Side-chain edits in a minibinder against a DUF3179 protein

The target is a DUF3179 domain-containing protein from a Planctomycetaceae bacterium. Its site combines a largely hydrophobic N-terminal helix with nearby loops and a short strand. All structures and binding effects here are computed, not measured, and may be mistaken.

Target sequence: MKYSLRALCLCMLATAVAWGYLTYQDLNSSRNRYANLPDDPTGGTQMSTPGSMERIDRTFDAVSDSALQDDDIIIALEVNGVHYAYPKCRLSDIGAHVATEILGDIPIAVTYCNETECVRVFTGDAGGDRLDVTQEGLDEGKFVILVNGKNFFQDDESIPLQDYAFELVSWSQWKTEHPDGRVLADHVWE

Starting binder sequence: SKQEEQDKRLIELMPERTGYMEKIQRIRERFDTGNGEVRRKIEKLLKELAEANIEMAEILAQN

Co-folded model of the target and the binder:
Amino acid sequence: MKYSLRALCLCMLATAVAWGYLTYQDLNSSRNRYANLPDDPTGGTQMSTPGSMERIDRTFDAVSDSALQDDDIIIALEVNGVHYAYPKCRLSDIGAHVATEILGDIPIAVTYCNETECVRVFTGDAGGDRLDVTQEGLDEGKFVILVNGKNFFQDDESIPLQDYAFELVSWSQWKTEHPDGRVLADHVWE
Amino acid sequence: SKQEEQDKRLIELMPERTGYMEKIQRIRERFDTGNGEVRRKIEKLLKELAEANIEMAEILAQN
């Protein structure tokens, strides 16, 4: 038992260390993939290529079906009298920072990156198509989004979309105020 | 006993380490590792794997 367990652990340790080293080397070889990007906003941080951060299809749960903590912060929207909660924790995983949905015929894009904590919400014309907004990555401490095929810092005033009003509120408060509201369902890549 | 506690911790560490490796592999299969956010997520998981490896090595060295 002791001898057999020690031998197994030593083998697993050596394998995991070698695997980790090779994985790290592979990451380093990827860093220069974006050398040809025009107007590079990433000042030394690698940017994604289009398509690697494809839009995630998102759905909504009822308040009663949502497993959130009382102190979770949500991005709260009201669209045509319907209340929607976008919990920050459900926009925090890789590939999940931008949610583009049609809410009551209104196209809405919610953008949030947990590393910057900045929130911005965009809208379009009623009956219009889903907004063409996806995430690109983080550059110089700022979140970068792709809007209609062009890169913008999230806070760029020149983004050709209308801002939409939102509030930041705790889950405990919001669920009490809007028990019939709709909550962005969890999406986990892990 | 001390040895029994060490053995229990070694057994617990094995699935923790495999879990980190599996998460990393799932991310690499789905996302472009040239993306800075993807790379930082993988590096965080590699750090967690390294910390678990260090703990395992420390336990083994006490024998």
């Amino acid at each position: 038992m002791k001898y057999s367990l020690r031998a197994l652990c030593l083998c697993m340790l050596a394998t995991a260390v070698a695997w980790g080293y090779l994985t790290y080397q592979d990451l380093n070889s990827s860093r220069n993939r974006y050398a040809n990007l025009p107007d590079d906003p990433t000042g030394g941080t690698q940017m994604s290529t289009p398509g690697s951060m494809e839009r995630i299809d998102r759905t909504f749960d009822a308040v009663s079906d949502s497993a959130l903590q009382d102190d979770d912060i949500i991005i709260a929207l009201e669209v045509n009298g319907v209340h929607y909660a976008y919990p920050k924790c459900r926009l925090s995983d890789i590939g999940a920072h931008v949610a583009t949905e049609i809410l009551g015929d209104i196209p809405i894009a919610v953008t949030y990156c947990n590393e910057t904590e900045c929130v911005r919400v965009f809208t379009g014309d009623a009956g219009g198509d889903r907004l063409d907004v996806t995430q690109e990555g983080l550059d110089e401490g700022k979140f970068v989004i792709l809007v209609n095929g062009k890169n913008f810092f999230q806070d760029d005033e020149s983004i050709p979309l209308q801002d939409y009003a939102f509030e930041l509120v705790s889950w405990s408060q919001w669920k009490t105020e809007h028990p019939d509201g709709r909550v962005l369902a969890d999406h986990v890549w892990e | 006993s001390k040895q029994e506690e060490q053995d229990k911790r070694l057994i617990e560490l094995m699935p923790e380490r495999t879990g980190y490796m599996e998460k990393i592999q799932r991310i690499r299969e789905r996302f472009d590792t040239g993306n800075g956010e993807v790379r930082r997520k993988i590096e965080k998981l590699l750090k967690e794997l390294a910390e678990a490896n260090i703990e395992m090595a420390e336990i083994l060295a006490q024998n």

The 63-residue binder has two helices joined by a loop. Every edit is to the binder, and each variant is compared with the reference, the best design so far, initially the starting sequence.

Ile11Arg with Arg39Trp is predicted to be neutral. On the first helix, Arg11 still lies against target Leu5. On the second, Trp39 keeps the contacts with target Leu27 and Arg31 while removing a positive charge close to that arginine. This apparent relief brings no net gain, and neither edit is kept.

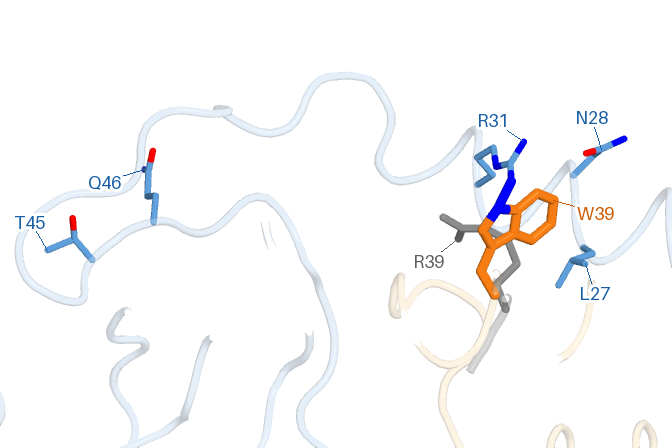
Arg39Trp near target Leu27 and Arg31, with the old side chain gray, the new one orange and target residues blue. Here and below, any dashes link polar atoms that lie close in one sampled model; a bond that most other predictions lack is treated as absent in the text.

Arg17Ile with Asn35Ile is expected to give a stronger binder. Ile17, on the first helix, gives up a hydrogen bond to the backbone of target Met12 and only grazes that residue. In the loop, Ile35 loses a hydrogen bond to the backbone of target Glu136 but stays against target Met53. Nonpolar side chains may suit these methionine neighbors, though the contacts alone do not explain the gain. This variant becomes the reference.

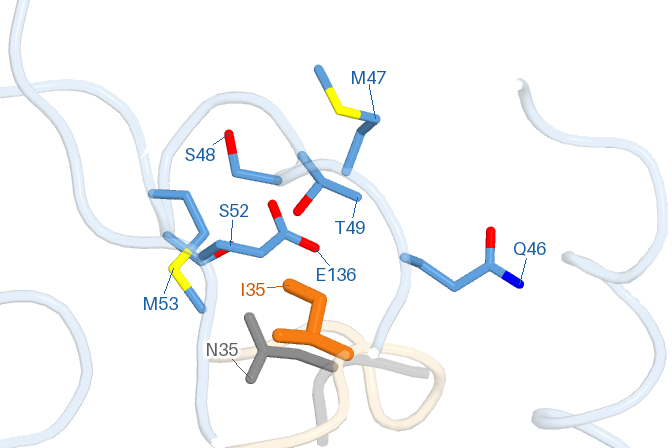
Asn35Ile with target Met53 and Glu136.

With Arg28Lys and Ile42Val, computed binding is about level. Lys28, on the first helix, retains the salt bridge to target Asp26 but loses its hold on target Thr23. Val42, on the second, still reaches target Leu27. Both conservative edits seem tolerated, but neither is adopted.

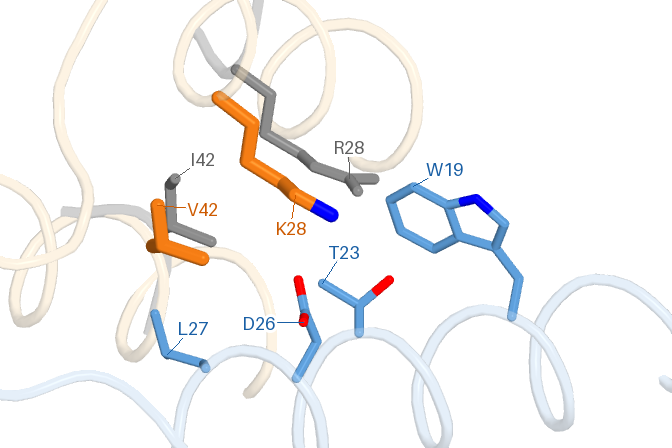
Arg28Lys and Ile42Val with target Thr23, Asp26 and Leu27.

Asp7Ile with Arg39Thr is predicted to be strongly deleterious, and the complex can no longer be modelled reliably. Isoleucine cannot reproduce the salt bridge from Asp7, early in the first helix, to target Arg6. Threonine may be too short to cover target Leu27 and Arg31. Either could be responsible.

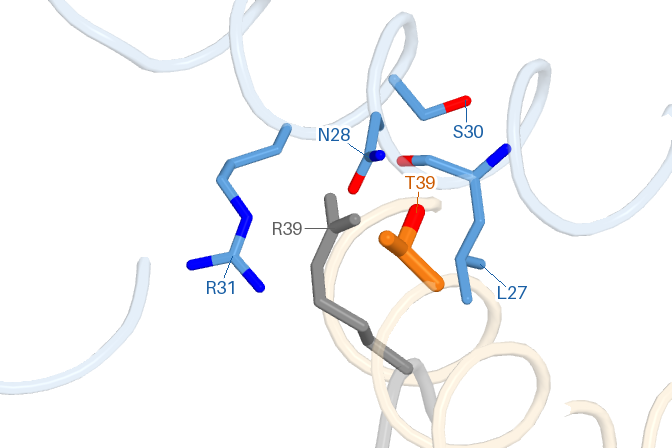
Arg39Thr overlaid on the reference pose, near target Leu27 and Arg31.

Computed binding goes down sharply with Arg30Val and Leu60Asp, leaving the binder's placement uncertain. In the reference, Arg30 rests on target Trp189, while Leu60, late in the second helix, covers target Arg6, Cys9 and Leu10. Valine has less reach than arginine, and aspartate would bring charge to a mostly nonpolar patch.

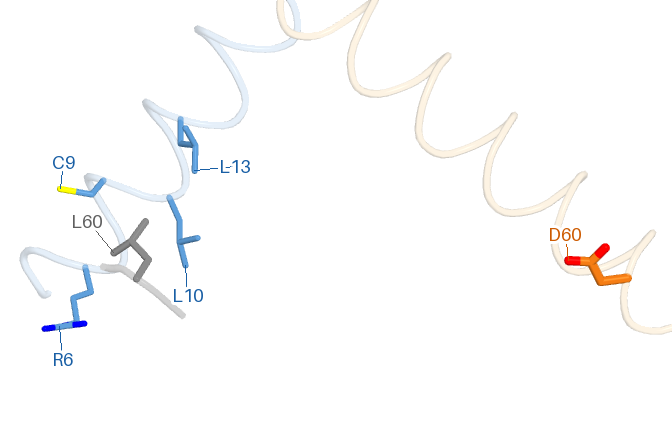
Leu60Asp overlaid on the reference pose, with target Arg6, Cys9 and Leu10.

The variant carrying Leu10Ala and Arg39Glu is expected to be a much weaker binder, with no dependable bound structure. Alanine would remove most of the first-helix side chain touching target Cys9. Glutamate might seem a good partner for target Arg31, but any such benefit does not rescue the pair.

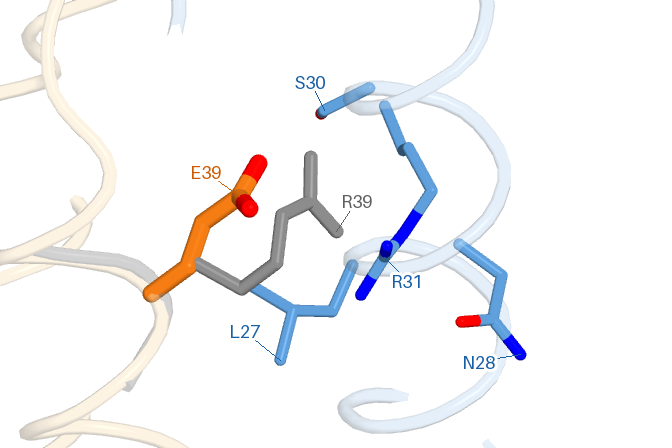
Arg39Glu overlaid on the reference pose, near target Leu27 and Arg31.

Asp7Asn with Glu37Arg leaves computed binding essentially unchanged. Asn7 stays on target Leu5 without the salt bridge to target Arg6. Early in the second helix, Arg37 trades hydrogen bonds with target His97 and Gln135 for one to the backbone of target Ser92, and lies along target Asp93 and Ile94. The old polar contacts appear replaceable in this combination, and the reference stands.

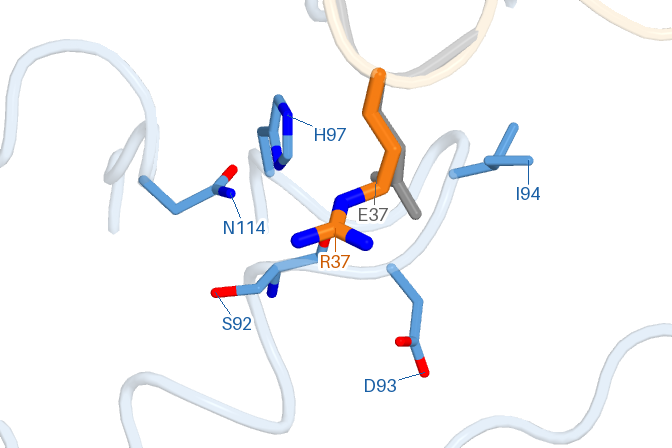
Glu37Arg with target Ser92, Asp93, Ile94 and His97, the reference overlaid on the new pose.

Leu46Ile with Leu60Ala is predicted to be highly deleterious and yields no trustworthy pose. Leu46, midway along the second helix, sits against target Gly20, Thr23 and Tyr24, where isoleucine's earlier branching may fit poorly. Alanine would also shrink the contact around target Cys9. Both replacements of Leu60 thus accompany a lost pose, although neither is tested alone.

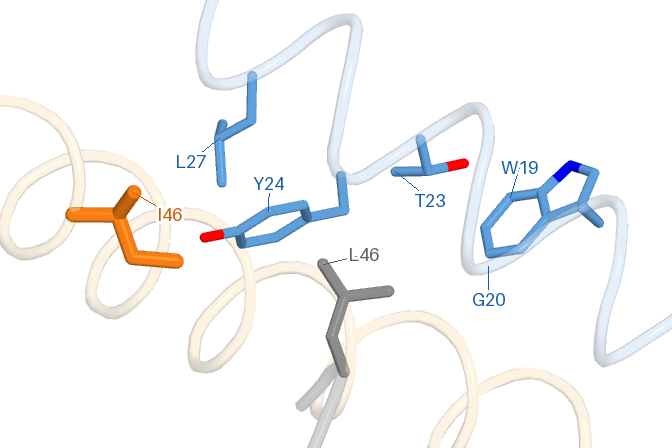
Leu46Ile overlaid on the reference pose, with target Gly20, Thr23 and Tyr24.

Thr18Ile with Arg28Tyr is predicted to be beneficial. On the first helix, Ile18 settles against target Met12, which threonine only brushed, and binder Ile17 joins it. Tyr28 lies on target Thr23 and hydrogen-bonds to target Asp26 in place of the salt bridge. Elsewhere, binder Lys23 reaches target Glu190, and binder Ile35 shifts from target Met53 to Gly137. Fuller nonpolar packing plausibly contributes, and both edits enter the reference.

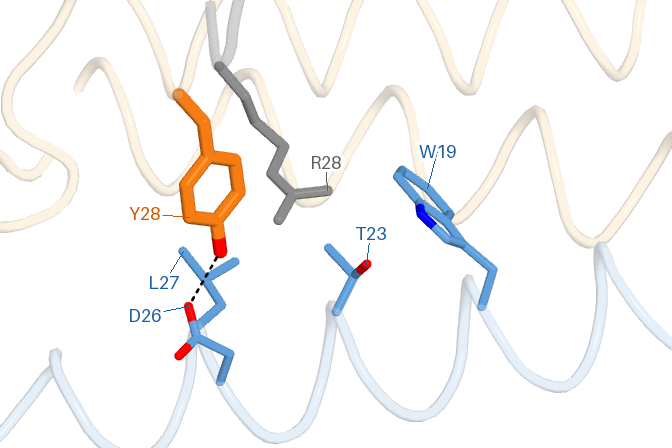
Arg28Tyr with target Thr23 and Asp26.

Ile17Val with Ile42Tyr sends computed binding far down. Val17 still touches target Met12. Tyr42 extends from target Leu27 to Thr23, while binder Tyr28 loses its contact with that threonine. Since valine was tolerated at position 42, the larger ring may be crowding its neighbor.

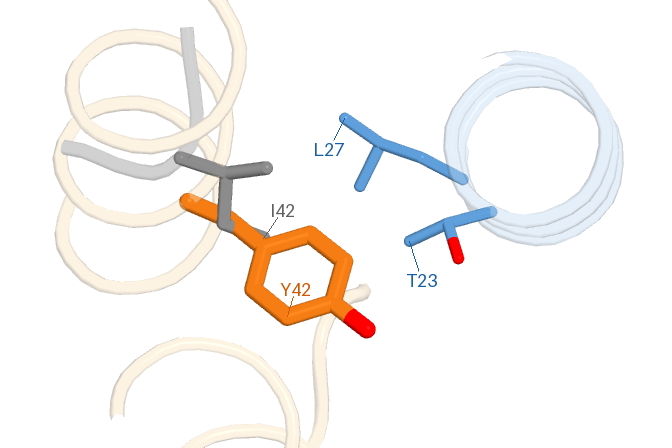
Ile42Tyr with target Thr23 and Leu27.

A much weaker binder is expected from Met21Phe with Lys23Asn, both on the first helix. Phe21 keeps methionine's partners, target Ala16 and Trp19, but the shorter Asn23 no longer reaches target Glu190. Binder Ile27 also leaves target Trp189. A looser grip on the target's C-terminus or a poor fit of the rigid ring could account for the drop.

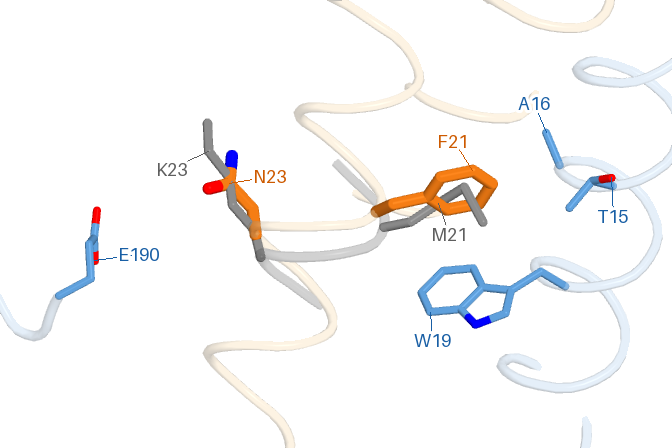
Met21Phe and Lys23Asn with target Ala16, Trp19 and Glu190.

Phe31Trp with Leu49Met is predicted to be strongly deleterious. Trp31, in the loop, retains target Ile94, Gly95 and Trp189, and Met49, on the second helix, retains target Trp19. However, binder Ile35 leaves target Gly137, and binder Glu37 loses its backbone hydrogen bond to target Leu138. The bulkier ring may displace the loop.

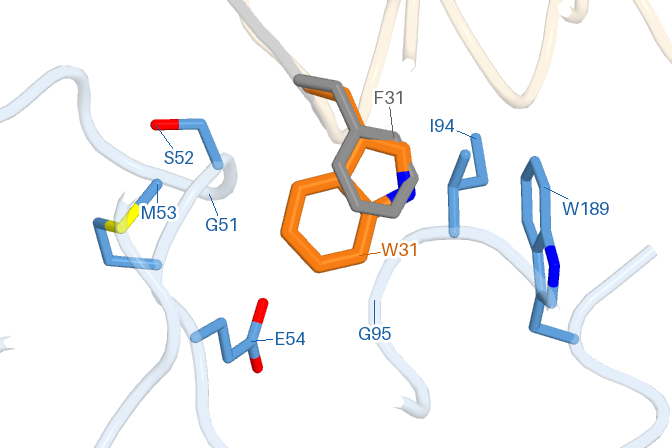
Phe31Trp with target Ile94, Gly95 and Trp189.

Computed binding also falls steeply with Phe31Asn and Met56Val. Asn31 hardly touches the patch that phenylalanine covered. On the second helix, Val56 keeps target Leu13 but loses target Cys9 and Met12. Both edits remove nonpolar surface, a likely cost, and the two variants at position 31 suggest that phenylalanine's size suits the site.

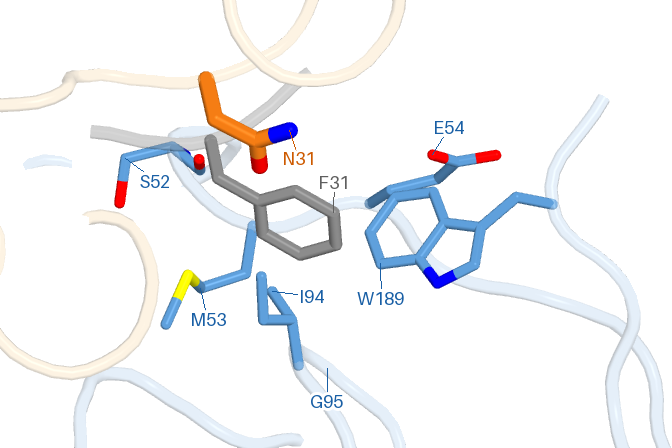
Phe31Asn with target Ile94, Gly95 and Trp189.

Arg26Phe with Gly34His is expected to give a weaker binder. Both replace marginal contacts with closer ones: Phe26, on the first helix, meets target Trp189 and Glu190, and His34, in the loop, meets target Ser30, Arg33 and Tyr34. Yet binder Lys23 and Ile27 lose target Glu190 and Trp189, respectively, and the backbone bond to target Leu138 disappears. The new contacts seem to come at the expense of existing ones.

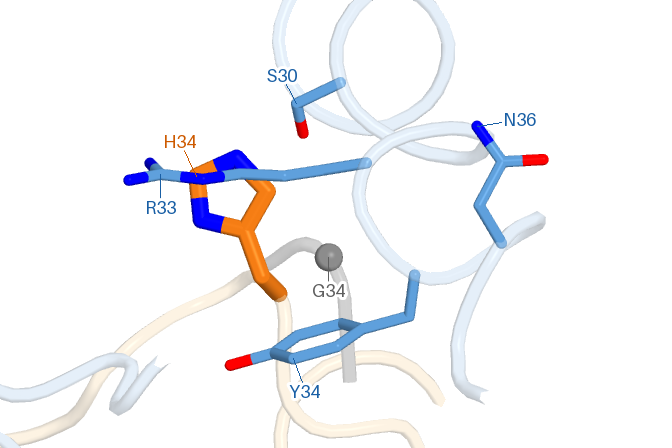
Gly34His with target Ser30, Arg33 and Tyr34.

For Arg26Ala with Ile42Arg, the predicted effect is highly deleterious. Ala26 makes no lasting contact. Arg42 exchanges packing on target Leu27 for a salt bridge to target Asp26, and binder Tyr28 again comes off target Thr23. This fits a preference for a compact nonpolar residue at position 42, although the loss of Arg26 may contribute.

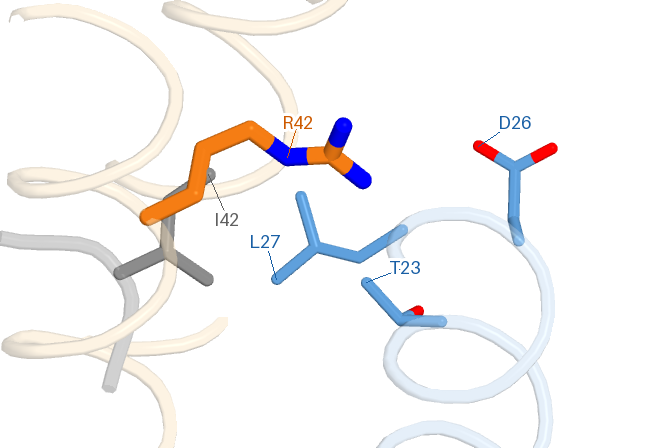
Ile42Arg with target Thr23, Asp26 and Leu27.

Asp32Thr with Asn63Trp lowers computed binding substantially. Thr32 adds a hydrogen bond to target Thr49 from a loop position that was scarcely engaged, and the terminal Trp63 stays on target Arg6. These local contacts do not explain the decline, but those from binder Lys23 and Ile27 to the target's C-terminus are lost, as is the backbone bond to target Leu138.

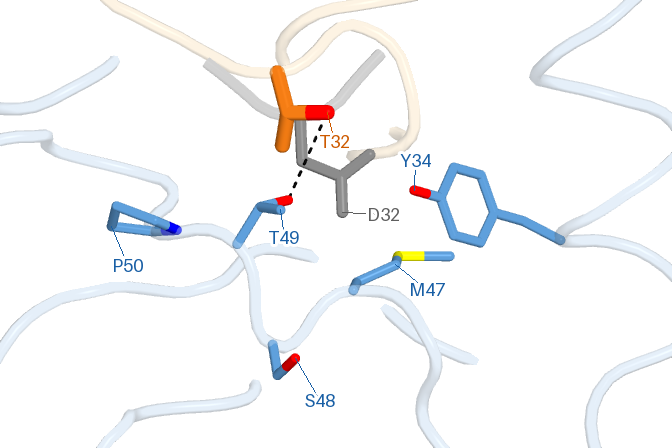
Asp32Thr with target Met47, Ser48 and Thr49.

Arg26Lys with Ile35Asn is expected to make a far weaker binder. Lys26, like arginine, only skims target Trp189 and Glu190. Asn35 regains its original contacts with target Met53 and Glu136 but leaves target Gly137, while binder Glu37 and Arg40 lose their bonds to target Leu138 and Asp139. Isoleucine may seat the loop better along this strand, though the reversion is not isolated.

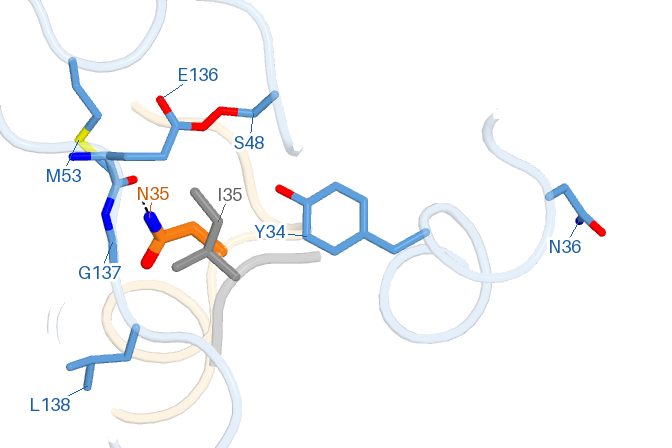
Ile35Asn with target Met53, Glu136, Gly137 and Leu138.

Asp7Asn with Arg26Lys is predicted to be strongly deleterious. Asn7 again forfeits the salt bridge to target Arg6, Lys26 has no stable partner, and binder Lys23 and Ile27 detach from the target's C-terminus. Because Asp7Asn was tolerated in an earlier pairing, suspicion falls on Arg26Lys. Every variant replacing Arg26 lowers computed binding, which its slight direct contact does not explain.

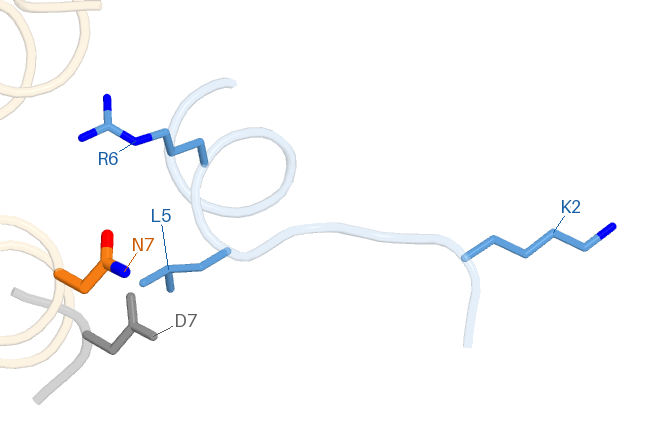
Asp7Asn with target Lys2, Leu5 and Arg6.

The best design carries Arg17Ile, Thr18Ile, Arg28Tyr and Asn35Ile. It is expected to be a much stronger binder than the starting design, and its interface is modelled with confidence.

Final binder sequence: SKQEEQDKRLIELMPEIIGYMEKIQRIYERFDTGIGEVRRKIEKLLKELAEANIEMAEILAQN

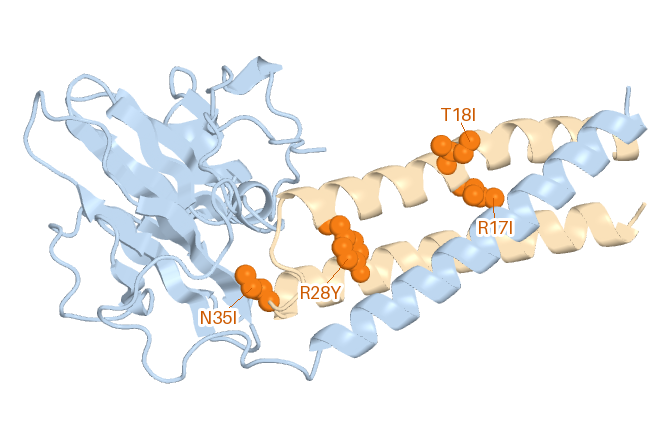
The final complex, with the target pale blue, the binder pale orange and side chains that differ from the start as orange spheres.

With all edits made in pairs, individual preferences remain inferences. Along the target's N-terminal helix, the predictions favor nonpolar binder side chains: Ile17 and Ile18 at target Met12, Met21 and Leu49 at target Trp19, Leu46 at target Thr23 and Tyr24, and Leu10, Met56 and Leu60 around target Cys9. Binder position 42 suits a compact aliphatic residue against target Leu27, leaving room for binder Tyr28 to cover target Thr23 and hydrogen-bond to target Asp26.

Beyond that helix, the predictions favor binder Phe31 against target Ile94 and Trp189, and binder Ile35 beside target Gly137. They also favor preserving binder Lys23, Arg26, Ile27 and Arg30 near the target's C-terminus, the backbone bond to target Leu138, and a long or large side chain at binder position 39. They argue against shrinking or charging the nonpolar anchors, enlarging binder positions 31 and 42, and adding a hydrogen bond or salt bridge at the cost of established packing.